Designing a nanobody against a Veillonella nucleotidyltransferase domain protein

The target is a polymerase beta nucleotidyltransferase domain-containing protein from Veillonella.

Target sequence: MVKFNTSQKEITLEEIQNITTPLFKKYGFKSAYLFGYYASNTTIIDIDIEFMVEDSDKTEELDMLDWYDMIDDFEHTLQLPCQITDIDILKSDNHNYLKKKYYDKSILIYKEN

Starting nanobody sequence: EVQLVESGGGLVQPGGSLTLSCAASGFTVGDYTNAWYRQAPGKKRELVAGIETDGSTRYMDSVKGRFTISRDNAKNSVYLQMNSLRAEDTAVYYCATFLGYGGSGGRYGKRLWGQGTLVTVSS

A model of the two together, with the target as the first chain:
């Protein structure tokens, strides 16, 4: 049995949503989904918290450096590593298997009004 | 294998200068966006300077006019020239390369990081 150490943060879905909702609003995304694995009760977590987002006109204007500054903002606020992926990458999947695998198993955590 | 190795950090007096170097191996540095970041204890890691594939540069406001990022493709290296150093510039400095794939200028993927080099500005 792996014991939880104090250097690793256990986080719930509700905590992720509460922490990240203001950030998704601040940057102006249309929506965000949580997918993939996220940390729970282990001392060896190299798995980033993974979000899939719908861009707005504002967020489409972020260049790469602005995008990764945003990633740093999320990681600092969460205190956990994360990745943010543009949903349009998944929409272009010609075989549709990536879309079904990731999109159907994702959880909507943010939607703009 | 792909790697970034920083060097050139050290102790320097306020007003002094340092040049940081970042040697890349396993890929061509000029094919990607490169950046210098820094992190002081308890603070968010922050972008200091970036250089795009076309050579255009960007700096955080507090270092504009004092720091210069450059790239030497023949040496496969990225540099940060730091002048007029201040105590608040004390941090571990990291070289990063954006190896991401996909649309939107490679926003998809992870940054490749060096191990960092410590800069201490102290009298």
């Amino acid at each position: 049995m792996v014991k939880f150490n104090t250097s690793q943060k256990e986080i719930t879905l509700e905590e992720i949503q509460n922490i990240t909702t203001p950030l998704f609003k601040k940057y102006g995304f249309k929506s965000a989904y949580l997918f993939g694995y996220y940390a729970s009760n282990t001392t060896i977590i190299d798995i980033d918290i993974e979000f899939m987002v719908e861009d707005s006109d504002k967020t489409e204007e972020l260049d790469m450096l602005d995008w990764y500054d945003m990633i740093d903002d999320f990681e600092h606020t969460l205190q956990l590593p994360c990745q943010i992926t543009d949903i349009d990458i998944l929409k272009s999947d010609n075989h549709n298997y990536l879309k079904k695998k990731y999109y159907d198993k994702s959880i909507l955590i943010y939607k703009e009004n | 294998e792909v790697q970034l190795v920083e060097s050139g950090g050290g102790l320097v007096q306020p007003g002094g200068s340092l040049t940081l170097s970042c040697a890349a191996s396993g890929f061509t540095v000029g094919d990607y966006t490169n950046a210098w970041y820094r992190q002081a204890p308890g603070k968010k890691r922050e972008l200091v300077a970036g250089i795009e594939t076309d050579g255009s540069t960007r700096y955080m406001d507090s270092v504009k006019g004092r720091f210069t990022i450059s790239r030497d493709n023949a040496k496969n290296s990225v540099y940060l020239q730091m002048n007029s150093l201040r105590a608040e510039d004390t941090a571990v400095y990291y070289c990063a390369t954006f190896l991401g794939y996909g649309g939107s200028g490679g926003r998809y993927g992870k940054r490749l990081w060096g191990q960092g080099t410590l800069v201490t500005v102290s009298s």

Every structure and binding outcome described here comes from computation rather than measurement.

Trial 1. G106Y and R111L change the binder's CDR3, where G106 grazes target M64 and Y68, and R111 rests against target Y68 and forms a salt bridge with D72. The variant's predicted grip on the target loosens, so the starting design stays. Its pose is too uncertain to assign contacts, but leucine cannot form a salt bridge, and losing that charge is a plausible cost.

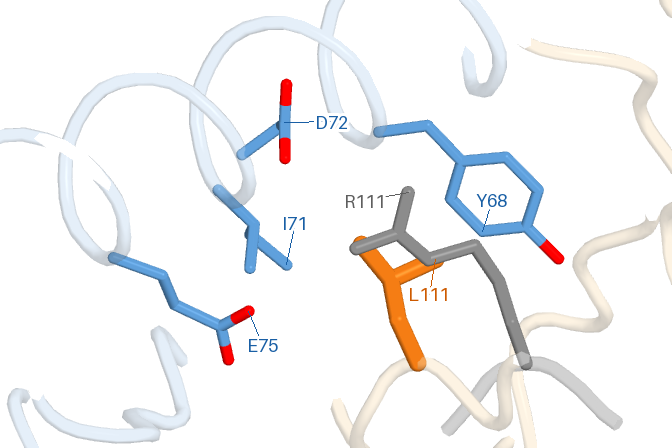
R111L, with the old side chain in gray, the new one in orange and target Y68, I71, D72 and E75 in blue. Throughout, dashed lines are the polar contacts of just the one model drawn; the discussion ignores those that don't recur across predictions.

Trial 2. R58F replaces a CDR2 arginine that pairs with target D63 and D66 and lies against L65; G105K replaces a CDR3 glycine that skims target M64. Binding drops, per the model, and neither mutation is kept. F58 retains only the L65 contact, while K105 gains a salt bridge to target E60 and a hydrogen bond to its backbone. These gains probably do not repay the loss of the aspartate pairing.

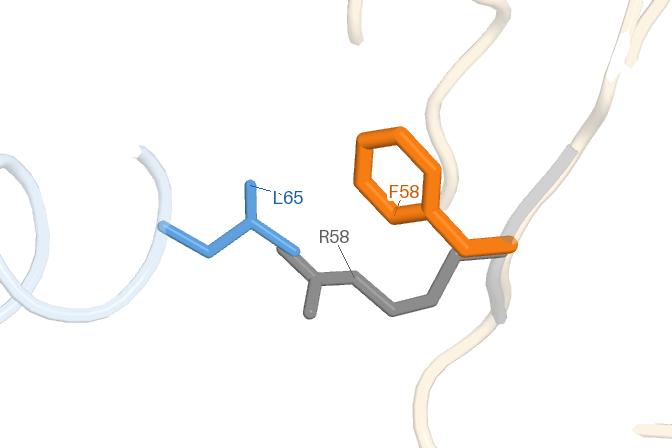
R58F beside target L65, with the old binder laid onto the new pose.

Trial 3. G106M and R107K alter neighbors in CDR3. G106 only brushes the target, while R107 forms a salt bridge with target D55, contacts W67 and makes backbone hydrogen bonds to W67 and Y68. Following these mutations, the complex is predicted to be more stable, making this the best design so far. M106 packs against target M64, and K107 keeps the W67 packing without arginine's polar bonds. Added nonpolar contact may explain the gain, though neither mutation is tested alone.

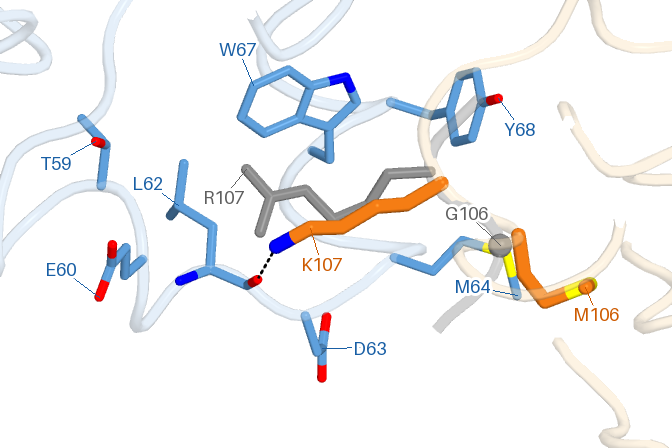
R107K and G106M among target residues including M64, W67 and Y68.

Trial 4. E52Y in CDR2 and S104Y in CDR3 replace binder residues with no lasting target contact. For this binder, the pair is predicted to help binding, and both are carried forward. Y52 hydrogen-bonds to target D63 and covers L65, while Y104 meets target I89, H95 and L98. Either ring could contribute by burying nonpolar surface, and removing a negative charge near D63 may also help.

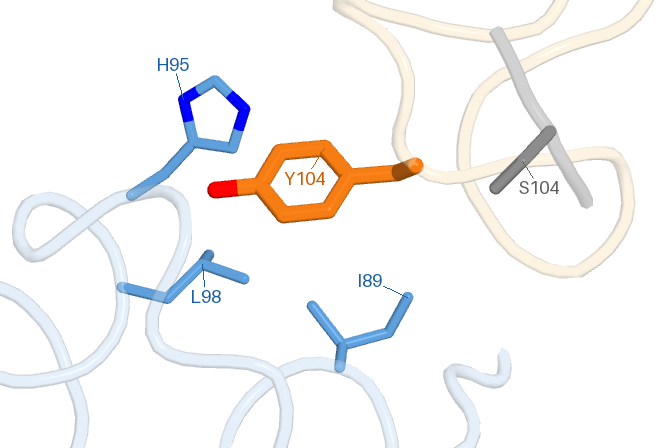
S104Y with target I89, H95 and L98, the old binder overlaid on the new pose.

Trial 5. Y108S replaces a CDR3 ring lying on target T85, I89 and L98, and G109D replaces a glycine whose backbone bonds to target Y68. Set against the best design so far, the variant's predicted affinity comes out behind. The pose shifts, both new residues make only glancing contact, and binder K110 loses its salt bridge with target D48. Serine is probably too small to replace the ring, and aspartate may be unwelcome on this acidic surface.

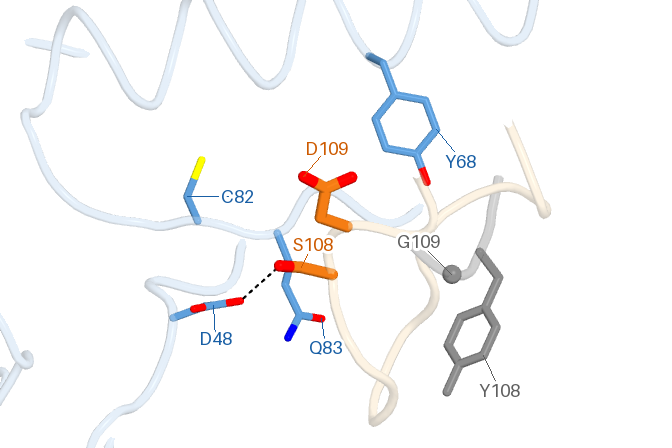
Y108S and G109D near target D48, Y68 and Q83, with the old binder laid onto the new pose.

Trial 6. Y104M and Y108I make two CDR3 aromatics aliphatic. Both tyrosines touch target I89 and L98, with Y104 also reaching target H95 and Y108 target T85. The modelled grip loosens sharply. M104 finds no steady partner, I108 keeps only T85, and binder M106 loses its hold on target M64 and Y68. The broad rings may support the loop's placement in a way that hydrophobicity alone cannot.

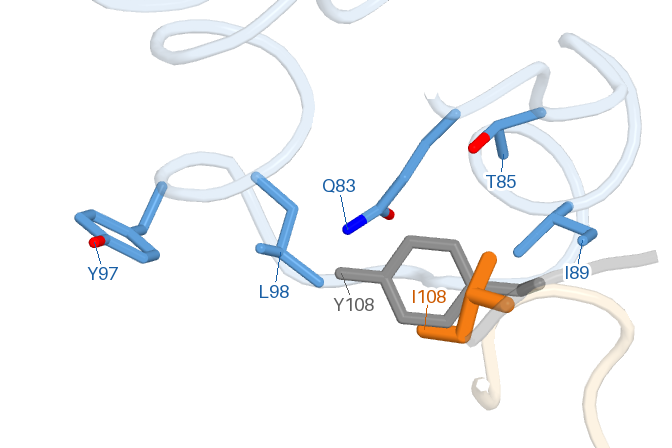
Y108I with target Q83, T85, I89, Y97 and L98.

Trial 7. Y108F removes the hydroxyl from the binder ring on target T85, I89 and L98, while G109S adds a side chain where the binder backbone bonds to target Y68. Binding drops steeply, per the model. F108 trades its packing for a backbone bond to Y68, S109 only skims target Y68 and Q83, and salt bridges to target D48 and D69 disappear. The loop may need glycine's flexibility at 109, although the missing hydroxyl could also matter.

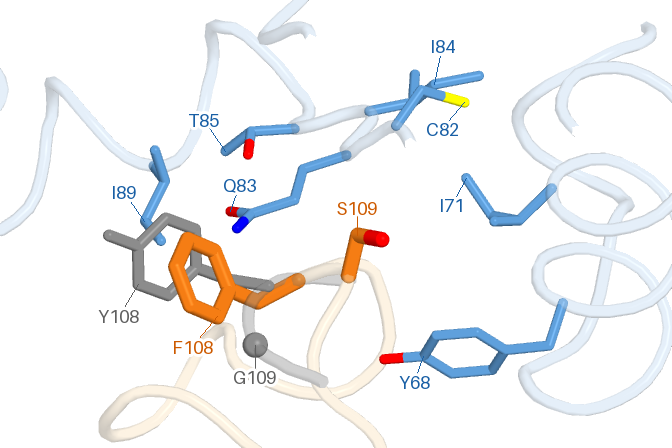
Y108F and G109S among target residues including Y68, Q83, T85 and I89.

Trial 8. F98I is paired with Y108F in CDR3. Binder F98 sits against target M64, L65 and Y68, and Y108 against target T85, I89 and L98. Following these mutations, the modelled complex is about equally stable, and the trial 4 design stays. I98 holds M64 and Y68, while F108 moves to target D63, M64 and W67. New contacts, including a backbone bond between binder G105 and target D86, may offset those lost. The result points toward G109S as the larger liability in trial 7.

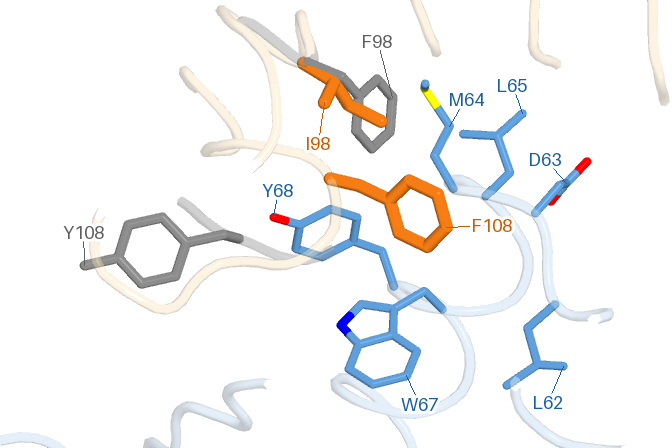
Y108F and F98I near target D63, M64, W67 and Y68, the old binder overlaid on the new pose.

Trial 9. F98I now comes with M106G. Binder F98 contacts target M64, L65 and Y68; M106 touches M64 and makes a backbone bond to Y68. The combination is predicted to help binding and becomes the best design so far. I98 keeps the same partners, and G106 keeps the backbone bond. Binder G109 loses its bond to Y68, but Y101 reaches target I89 and K107 bonds to the backbone of target T59 and E60. Smaller residues may let CDR3 settle differently, and the methionine appears dispensable here.

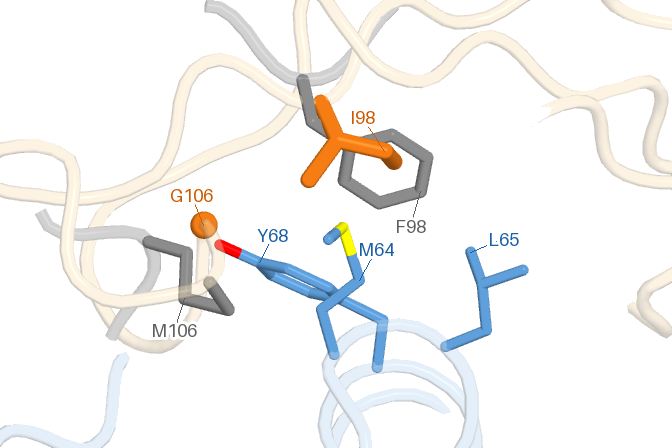
F98I and M106G with target M64, L65 and Y68.

Trial 10. R58Y replaces the binder arginine on target D63, D66 and L65, and Y101W enlarges a CDR3 ring touching target I89 and D93. Predicted affinity comes out behind that of the best design so far. Y58 merely brushes L65, and W101 relocates to target D63, M64, W67 and Y68. As in trial 2, an aromatic at 58 forfeits the salt bridges, and new contacts elsewhere seem unable to compensate.

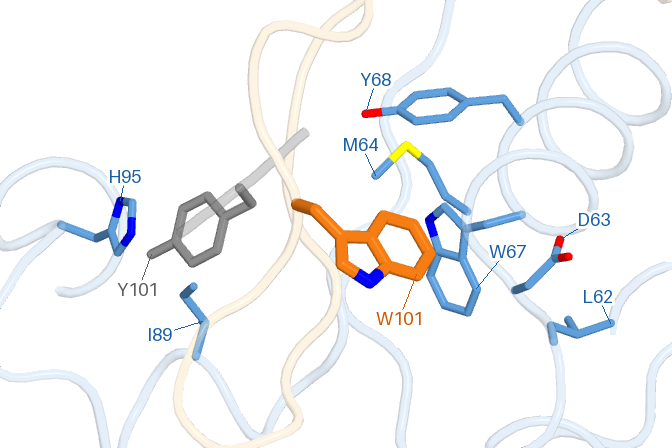
Y101W among target residues including D63, M64, W67, Y68 and I89.

Trial 11. Y108R and R111T change two CDR3 contacts. Y108 now hydrogen-bonds to target D55, makes a backbone bond to Y68 and nestles among W67, T85, D86 and I89; binder R111 engages target Y68 and D72. The predicted grip loosens greatly. In a shifted pose, R108 pairs with target E50 and retains T85 and Y68, but T111 hardly reaches Y68, and binder K44 loses target D69 and D72. One new salt bridge probably cannot replace the ring's packing and the lost charge pairs.

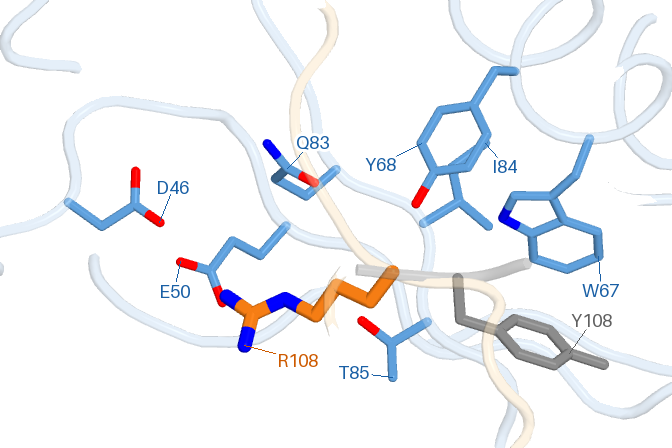
Y108R among target residues including E50, W67, Y68 and T85.

Trial 12. G105V and G109I put branched side chains on CDR3 glycines, the first lightly touching target M64 and the second target Y68, Q83 and T85. Binding falls heavily, per the model. Neither new residue holds a target contact, and binder K107 loses its bonds to the backbone of target T59, E60 and L62. Branching restricts backbone shape, so the loop may no longer bend as those bonds require.

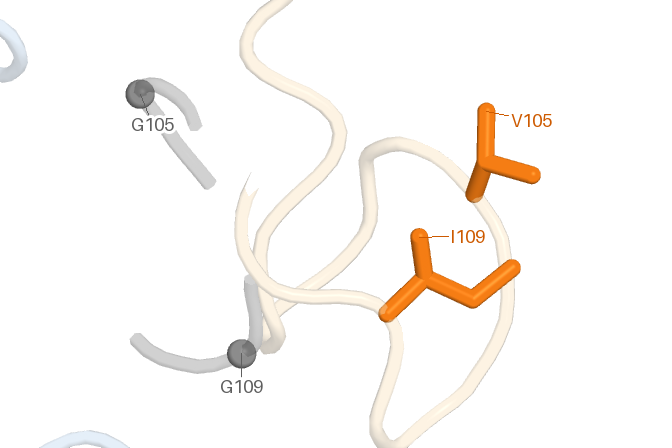
G109I and G105V, with the old binder laid onto the new pose and no target residue close enough to draw.

Trial 13. T33S trims a CDR1 residue resting on target M64, and Y52W enlarges the CDR2 tyrosine that bonds to target D63 and covers M64 and L65. For this binder, the pair is expected to hinder binding. The pose shifts, S33 only grazes M64, and W52 keeps the packing without the hydrogen bond. Losing threonine's methyl, tyrosine's hydroxyl or both could be responsible.

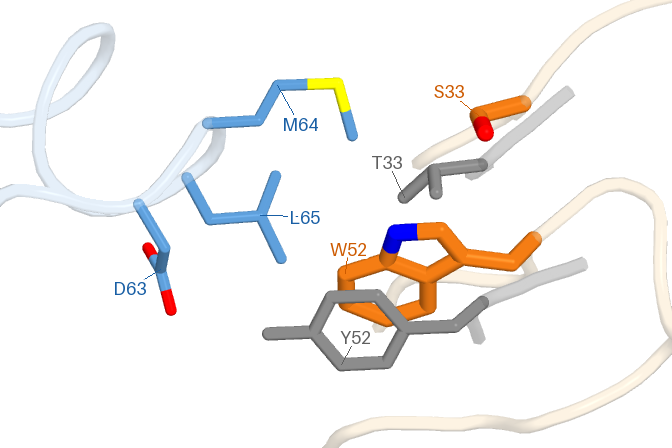
Y52W and T33S with target D63, M64 and L65.

Trial 14. Y52E and K107R restore two starting residues. Binder Y52 engages target D63, M64 and L65; K107 bonds to the backbone of target T59, E60 and L62 and lies along L62, D63, M64 and W67. The variant's computed affinity trails that of the best design so far. E52 scarcely reaches L65, while R107 gains salt bridges to target D55 and D86 but gives up the E60 bond and most of the packing. Close fit may matter more here than additional charge pairs.

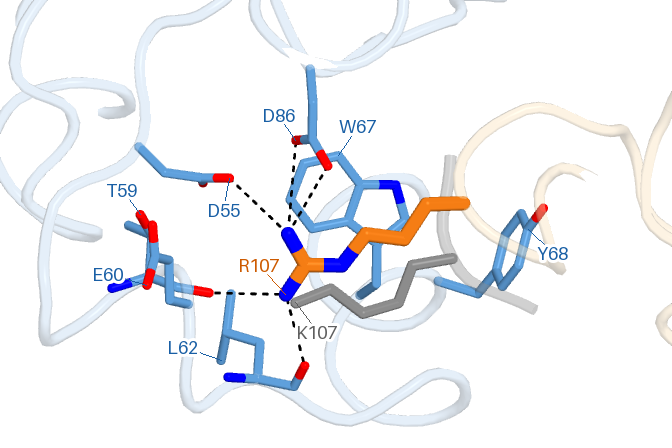
K107R among target residues including D55, T59, L62, W67 and D86.

Trial 15. Y52E and R58K both alter CDR2, where Y52 contacts target D63, M64 and L65, and R58 pairs with target D63 and D66 while touching L65. Following these mutations, the complex is predicted to be far less stable. K58 keeps arginine's partners, but E52 nearly loses contact, and binder K107 releases target T59 and E60. Glutamate near the target's aspartates is the likelier cause, though the contacts do not clearly explain why the loss exceeds that in trial 14.

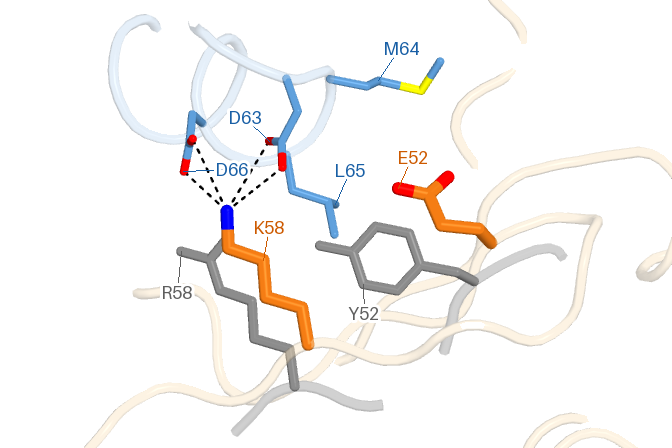
R58K and Y52E with target D63, M64, L65 and D66.

Trial 16. I98N replaces the CDR3 isoleucine on target M64, L65 and Y68, and G106I replaces a glycine whose backbone bonds to Y68. The pair is predicted to hinder binding and is not kept. N98 loses L65, I106 exchanges its bond for a faint touch on target I89, and binder Y108 loses target D55 and T85. A polar amide probably suits this hydrophobic patch poorly, and isoleucine may constrain the loop more than glycine or unbranched methionine does.

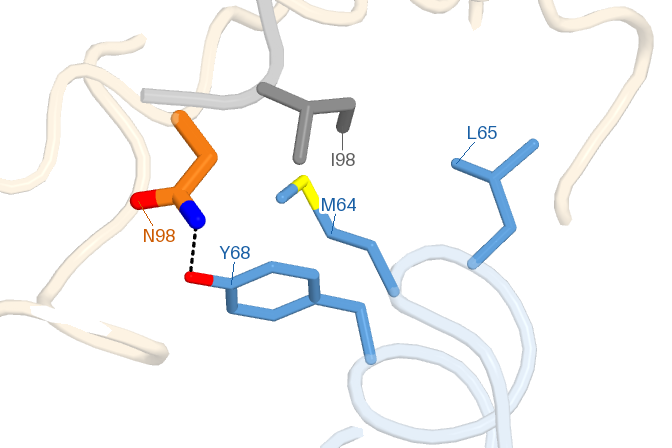
I98N with target M64, L65 and Y68.

The best design overall comes from trial 9 and carries E52Y, F98I, S104Y and R107K. It is predicted to bind far better than the start, with moderate confidence in its modelled interface.

Final nanobody sequence: EVQLVESGGGLVQPGGSLTLSCAASGFTVGDYTNAWYRQAPGKKRELVAGIYTDGSTRYMDSVKGRFTISRDNAKNSVYLQMNSLRAEDTAVYYCATILGYGGYGGKYGKRLWGQGTLVTVSS

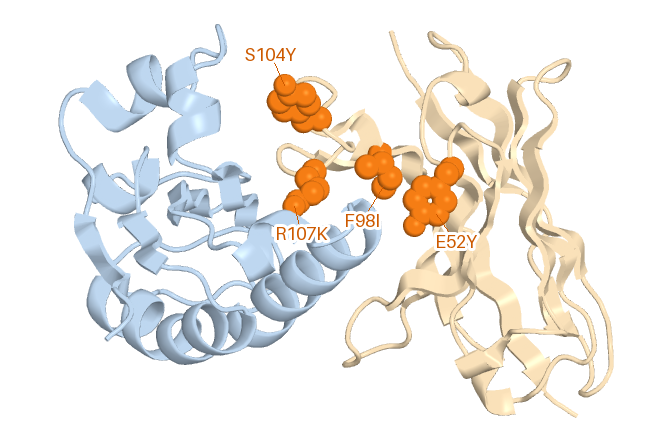
The final complex, with the target in pale blue, the binder in pale orange and side chains that differ from the start as orange spheres.

The predictions favor a binder that covers the target's helical patch of M64, L65, W67 and Y68 and meets the surrounding acidic residues with positive charge. Because mutations come in pairs, preferences at single positions remain inferences. On the patch, they favor binder T33 and L47, a hydrophobic residue at 98, and a tyrosine at 52 that can both pack and bond to target D63. Around it, binder R58 pairs with target D63 and D66, R111 with target D72, and the unvaried framework residues K44 and R45 with target D69, D72, D73 and E75.

In CDR3, the predictions favor lysine at 107 to reach the target backbone, an aromatic at 108, tyrosine at 101 and flexible glycines at 105 and 109; position 106 accommodates glycine or methionine. Y104 is retained, though it has no clear contact in the final model. The changes to avoid are an acid at 52, an aromatic at 58, a polar residue at 98, loss of the ring at 108 or the charge at 111, and added side chains at 109.